An arginine on a helix of the target, pyrroline-5-carboxylate reductase from Methylobacteriaceae, faces two aspartates of a 90-residue minibinder. A second arginine sits one turn away, and beside them lies a largely hydrophobic patch. All structures and outcomes described here are predictions of a structural model, plausible but never checked by measurement.

Target sequence: MSEFADLIARAVNPSMTREARESVYGVVKEAVQRLQTRDGMEPDDPRIALQQHLVEETIRDVEADIARFTSLEKLERAHAAQVADEAAAARRR

Starting binder: SKRILILVPLQLLLIAVKRVPVPDVMPRIPRLIRKLINKVQNENLTKKEIIRDFKKLKKDVLDLVKDKKKKQRIKDIFDDMFDILQKVLN

Folding the sequences together gives this model.
């Protein structure tokens, strides 16, 4: 597994804003590009496209996981609110 | 958060510098880089302190590397991550 993919997965979490997560992704993408230049890779080297694809795939997977977590948290919050409303209504009877 | 954004170029520095073959000074170089990472994680450093500590780290690491080509390669990695760090700190 790519060390950059591991870094991305560890650096972002659902408590961060979308803007903060996008900033992390931007920093990682810029760094990968600079490191490829330092390794002397030609612009058409297929390793460049592969590494960039792996980074993009990791970002998509992380964003999908965060979206899933956010949706579940929202559902749990709505359920808790419904339970509280029902308990309050029961007390009035 | 700002801390996470500051840590990213430091973690990338660690990854990139570990890939430069300097066996005579491993694991000393990663240990120095991790010391700064831990400091940023555990302390509330100002922008000025982070820049100062990064520059000191760069000097300390480069002083350990005798091979001129490898020293230049490591210096270039530090300079690239410093540029990114400065953007994050603004």
């Amino acid at each position: 597994m790519s060390e950059f993919a591991d870094l991305i997965a560890r650096a972002v979490n659902p408590s961060m804003t979308r803007e903060a997560r996008e900033s992390v992704y931007g920093v990682v993408k810029e760094a990968v590009q600079r490191l490829q230049t330092r390794d002397g890779m030609e612009p058409d080297d297929p390793r460049i496209a592969l590494q960039q694809h792996l980074v993009e795939e990791t970002i998509r997977d992380v964003e999908a996981d965060i979206a899933r977590f956010t949706s579940l948290e929202k559902l749990e919050r709505a359920h808790a609110a419904q339970v509280a409303d029902e308990a309050a209504a029961a007390r009035r009877r | 958060s700002k801390r996470i954004l500051i840590l990213v170029p430091l973690q990338l520095l660690l990854i990139a510098v570990k890939r430069v073959p300097v066996p005579d000074v491993m694991p000393r170089i990663p240990r120095l880089i991790r010391k700064l990472i831990n400091k940023v994680q555990n302390e509330n450093l100002t922008k000025k302190e982070i820049i100062r500590d990064f520059k000191k780290l760069k000097k300390d690491v480069l002083d350990l590397v005798k091979d001129k080509k490898k020293k230049q390669r490591i210096k270039d990695i530090f300079d690239d991550m410093f540029d990114i760090l400065q953007k994050v700190l603004n």

The binder's helix 1 lies across target F4, L7 and V27, while helix 4 runs past target A31 and the two arginines, R34 and R38. Each mutant is compared with the parent sequence, meaning the best design up to that point, and its replacements are carried forward only if it ranks higher.

Q: Binder I15 rests against target E3 and F4, while R19 touches F4 and forms a salt bridge with E3. If we swap in I15L and R19L, does the binder hold on any differently?

A: Yes, it is predicted to hold less well. L15 keeps the same neighbours, but L19 has no lasting contact with the target. Because the replacements come together, the loss cannot be assigned to either.

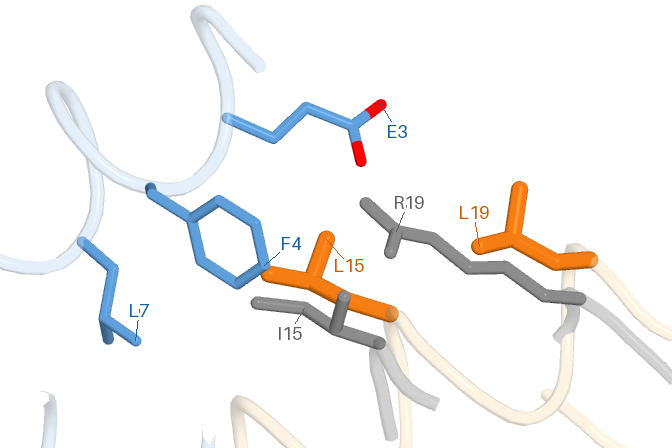
I15L and R19L near target E3, F4 and L7, with old side chains gray, new ones orange and target residues blue. The close-ups each come from a single predicted structure, whose polar contacts are dashed; the text goes by what most predictions agree on, which may be fewer bonds.

Q: Binder D80, on helix 4, lies against target R34 and forms salt bridges with R34 and R38. What is the impact of D80T on binding strength?

A: Predicted strength is about the same. Threonine still touches R34 and makes a hydrogen bond to R38, which suggests that a neutral polar group can stand in for the charge.

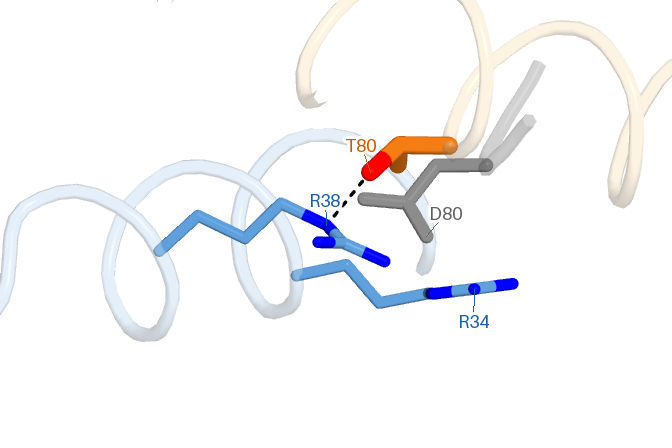
D80T beside target R34 and R38.

Q: Binder L5, on helix 1, leans on target S23 and V24. Is L5T an upgrade?

A: No, it is modelled as more of a sidegrade. The smaller threonine only grazes target A20, S23 and V24, so the leucine's packing probably contributes little.

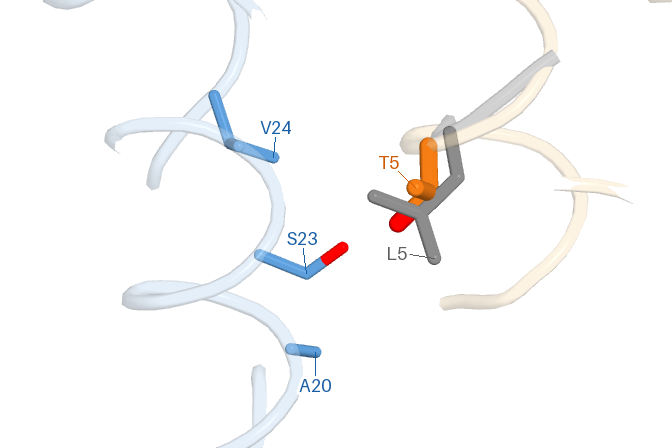
L5T with target A20, S23 and V24.

Q: Binder D53, on helix 3, has no regular target partner, whereas D80 pairs with both target arginines. Do D53E and D80E give tighter, looser or the same binding?

A: About the same, by prediction. E53 stays out of contact, and E80 keeps both salt bridges while lying against R34 and R38. The flexible arginines seem able to accommodate a longer acid.

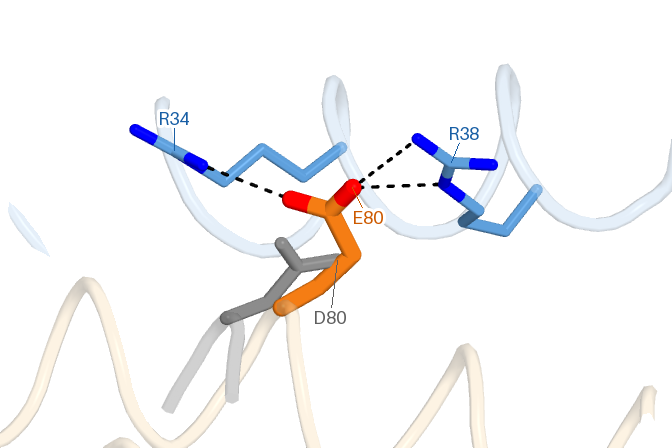
D80E with target R34 and R38.

Q: Is binding enhanced by R19M, which replaces the binder arginine that meets target E3 and F4?

A: No, computed binding is essentially unaltered. Methionine keeps the contact with F4 and gives up the salt bridge. That bridge may be worth little, as is common for charge pairs that compete with water.

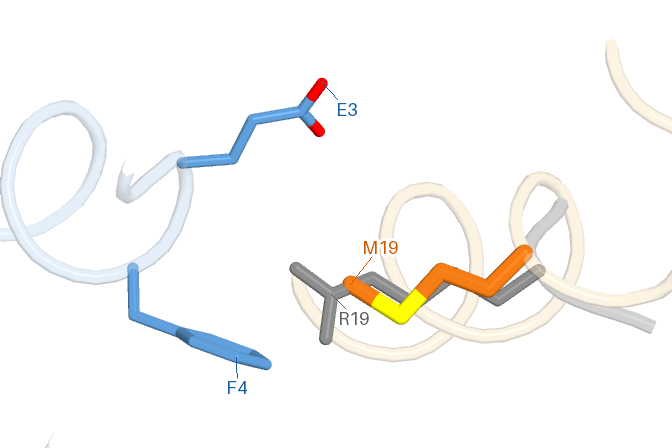
R19M next to target E3 and F4.

Q: On helix 4, binder M81 touches target A31, and I84 covers target V27, E30 and A31. What happens to affinity when M81K and I84F are introduced?

A: Predicted affinity falls sharply, and the binder can no longer be placed reliably on the target. Lysine may put a charge into hydrophobic packing, and phenylalanine may be too bulky, but their effects cannot be separated.

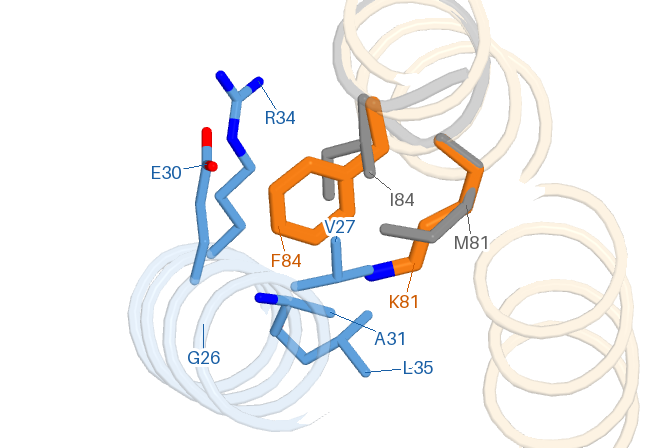
M81K and I84F, laid onto the parent's pose, with target G26, V27, E30, A31, R34 and L35.

Q: Binder L5 meets target S23 and V24, and L12 nestles among target F4, L7 and A31. With L5E and L12P swapped in, does the binder's hold change?

A: Yes, its predicted hold is far weaker, with no trustworthy bound arrangement. Proline could both disrupt helix 1 and remove a central hydrophobic contact, although the new charge at position 5 may share the blame.

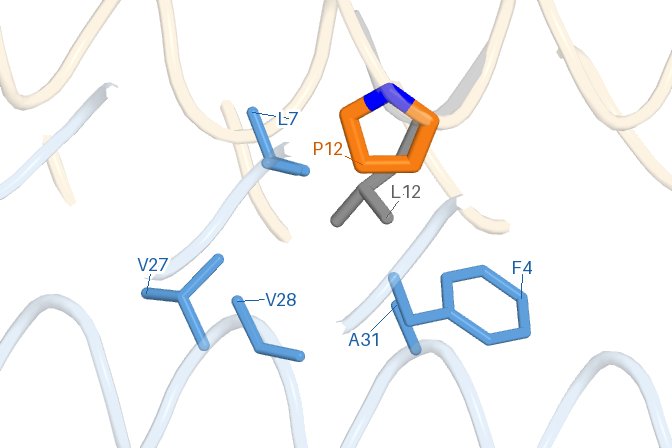
L12P, laid onto the parent's pose, among target F4, L7, V27, V28 and A31.

Q: Binder I4 contacts target A11 and M16, and R19 contacts target E3 and F4. Are I4V and R19E together an upgrade?

A: No, a predicted sidegrade. V4 retains only A11, and E19 brings a negative charge close to target E3. Both lie at the ends of helix 1's contact strip, which may explain the tolerance.

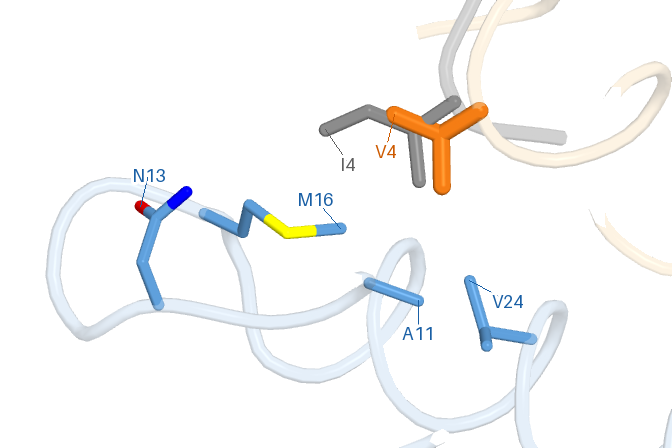
I4V with target A11, N13, M16 and V24.

Q: Binder D83 forms a salt bridge with target R34. What is the verdict on D83N: tighter, looser or the same?

A: Much the same in the model. Asparagine hardly reaches R34, but binder D80 still pairs with that arginine, perhaps making a second acid dispensable.

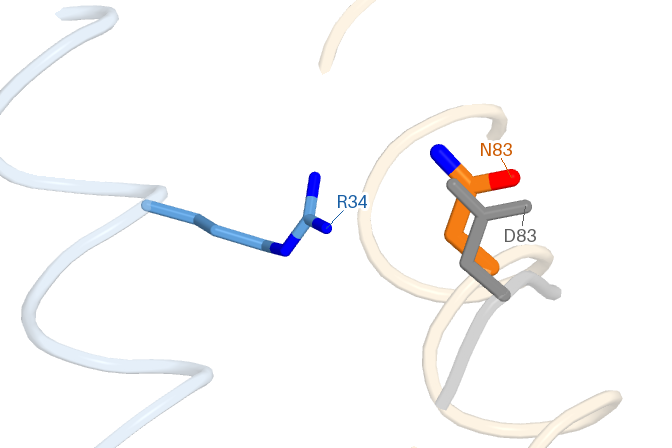
D83N beside target R34.

Q: Binder D80 engages target R34 and R38, while V88, near the end of helix 4, just brushes target V27. Is binding enhanced by D80E with V88W?

A: No, predicted binding is diminished. E80 keeps both bridges and W88 settles against V27, yet binder I4 loses target M16 and binder D76 loses its bridge to R38. Since E80 is tolerated in an earlier mutant, the bulky tryptophan may be shifting the binder, though it is not tested alone.

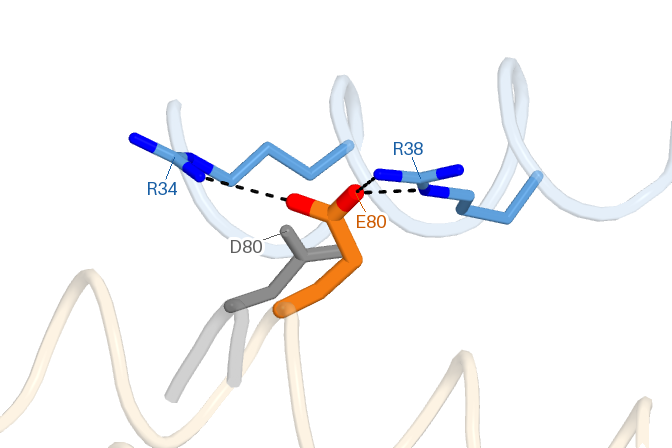
D80E facing target R34 and R38.

Q: Binder D76 lies along target R38 and forms a salt bridge with it. What happens to affinity with D76Y?

A: Computed affinity holds steady. Tyrosine loses the charge pairing but stays against R38, and the favourable contact of an aromatic ring with arginine may compensate.

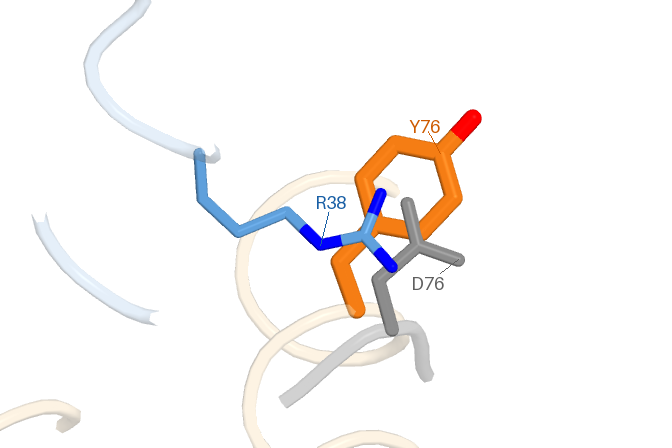
D76Y next to target R38.

Q: Binder A16, on helix 1, sits against target L35, and P30, on helix 2, makes no consistent target contact. If we swap in A16G and P30K, does the binder hold on differently?

A: Yes, it is predicted to hold on better, and both replacements enter the parent sequence. G16 only skims L35, and K30 remains off the interface. Elsewhere, binder R19 switches from target E3 to D39, binder K18 takes over E3, and binder I77 reaches target R38. Glycine may let helix 1 settle differently, or removing proline may steady helix 2; neither can be credited alone.

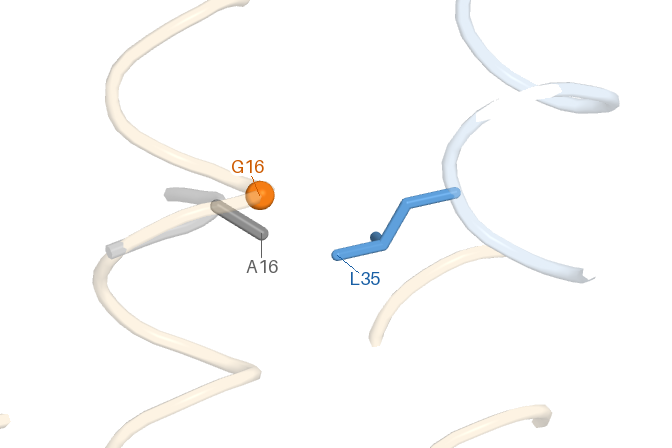
A16G beside target L35.

Q: The binder's own L7, on helix 1, has no stable contact with the target. Is L7I an upgrade?

A: Yes, a predicted upgrade, and it is carried forward. I7 also stays clear of the target, while binder P9 gains contact with target V27 and binder I77 loses target R38. The contacts do not explain the gain, which might come from packing within the binder.

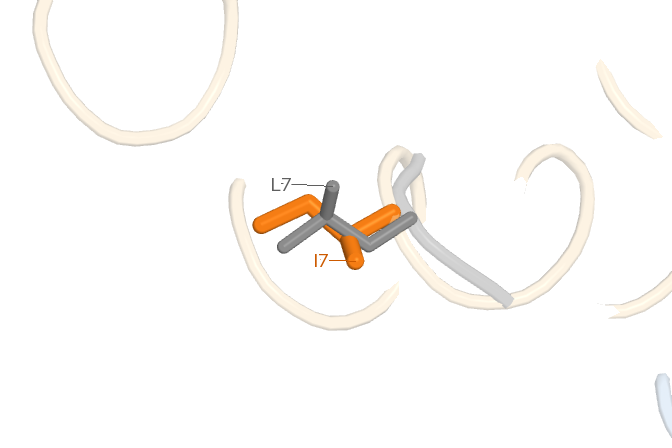
L7I in the binder, with no target residue close enough to be drawn.

Q: D80K replaces the binder aspartate that bridges target R34 and R38. Is binding tighter, looser or the same?

A: Far looser, by prediction, and no dependable placement emerges. Lysine puts a positive charge beside two positive arginines, so repulsion probably adds to the loss of their partner.

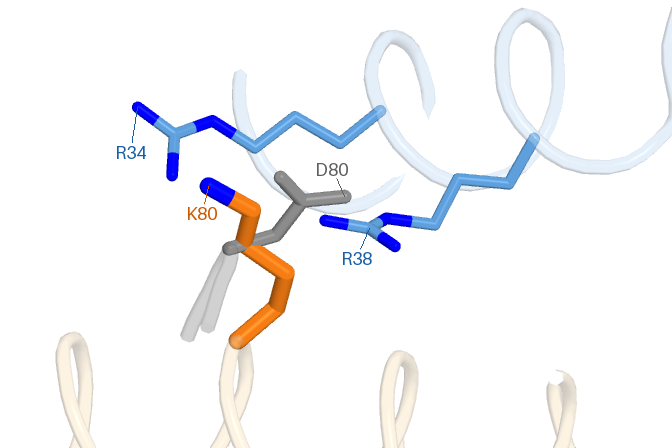
D80K with target R34 and R38.

Q: Binder R73, on helix 4, forms a salt bridge with target D39. Is binding enhanced by R73K?

A: No, it is expected to be essentially unaltered. The shorter lysine finds no steady partner on the target, suggesting that this peripheral bridge is optional.

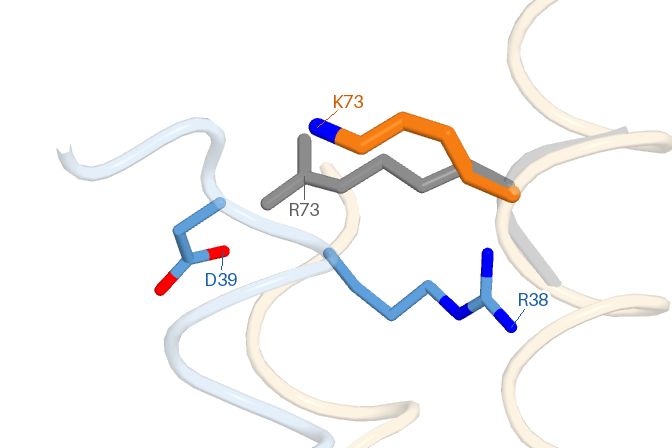
R73K near target R38 and D39.

Q: What happens to affinity when D80G is introduced at the binder position that pairs with target R34 and R38?

A: Modelled affinity falls steeply, leaving the binder's position uncertain. Unlike aspartate, glutamate or threonine, glycine offers the arginines no side-chain oxygen and nothing to rest on. That is a likely cause, and glycine may also loosen helix 4.

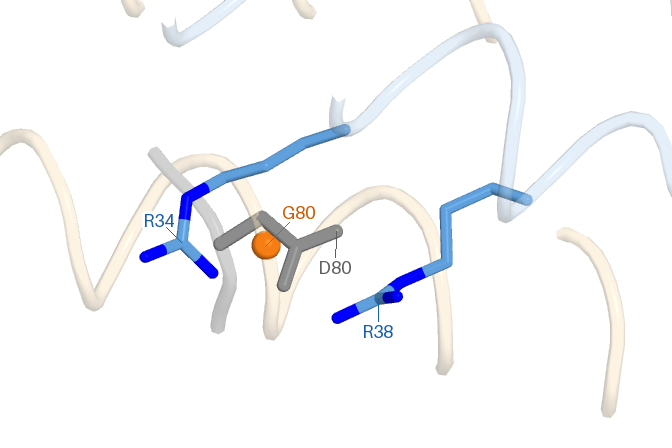
D80G beside target R34 and R38.

Q: Binder P9, within helix 1, rests on target V27. If we swap in P9V, does the binder hold on any differently?

A: Yes, its predicted hold improves, and V9 joins the parent sequence. Valine only grazes V27, and binder V8 loses its contact there, so added packing on the target is not the explanation. More plausibly, valine restores the backbone hydrogen bond that proline cannot donate, steadying the helix.

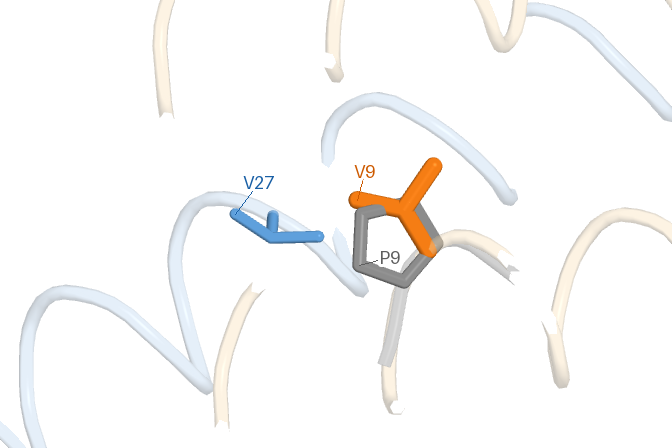
P9V next to target V27.

Q: Binder I15 touches target E3 and F4, and R73 pairs with target D39. What is the impact of I15L with R73H on binding strength?

A: Predicted strength is about unchanged, so the parent sequence stays. L15 keeps both contacts, while H73 trades the salt bridge for contact with target R38 and a hydrogen bond to its backbone. Both positions appear to allow some variation.

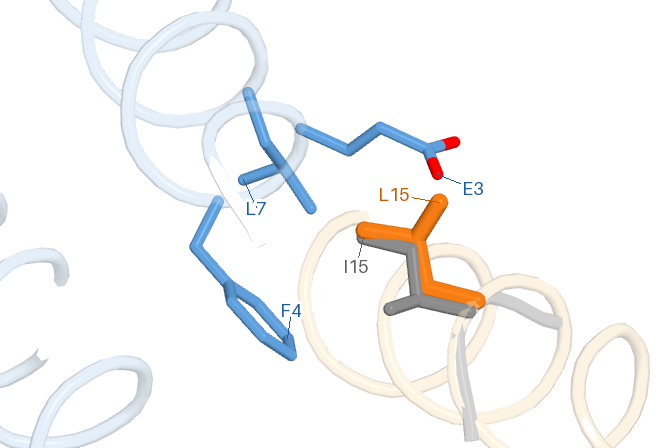
I15L with target E3, F4 and L7.

The best design overall carries L7I, P9V, A16G and P30K. It ranks far above the start, and its interface is predicted with confidence.

Final binder: SKRILIIVVLQLLLIGVKRVPVPDVMPRIKRLIRKLINKVQNENLTKKEIIRDFKKLKKDVLDLVKDKKKKQRIKDIFDDMFDILQKVLN

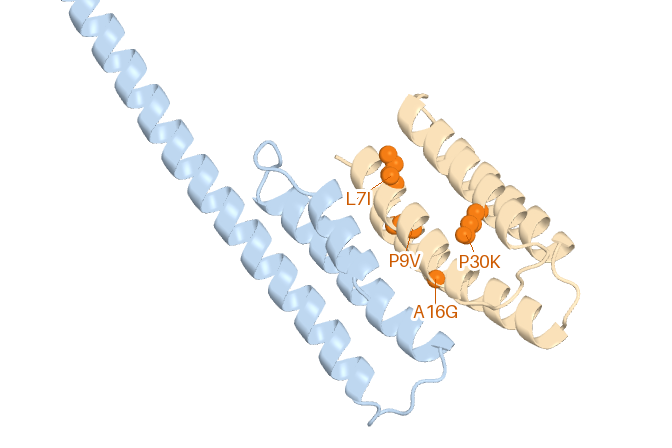
The whole final complex, with the target pale blue, the binder pale orange and side chains that differ from the start as orange spheres.

For this target, the predictions favor two well-formed helices presenting a hydrophobic face. Binder L12 sits among target F4, L7, V27, V28 and A31, with I15 also against F4, while binder I77, M81 and I84 cover the stretch from target V27 to R38. Position 80 needs a side chain that can accept hydrogen bonds from the target's arginines: aspartate, glutamate and threonine all serve, whereas lysine and glycine are very costly.

The edges are more forgiving. Smaller side chains are tolerated at binder positions 4 and 5, and the salt bridges from 19, 73, 76 and 83 each appear dispensable. The predicted gains come from positions that end up with little or no target contact, with isoleucine at 7, valine at 9, and glycine at 16 paired with lysine at 30. The predictions argue against proline within helix 1, and against the pairs M81K with I84F, L5E with L12P, I15L with R19L, and D80E with V88W.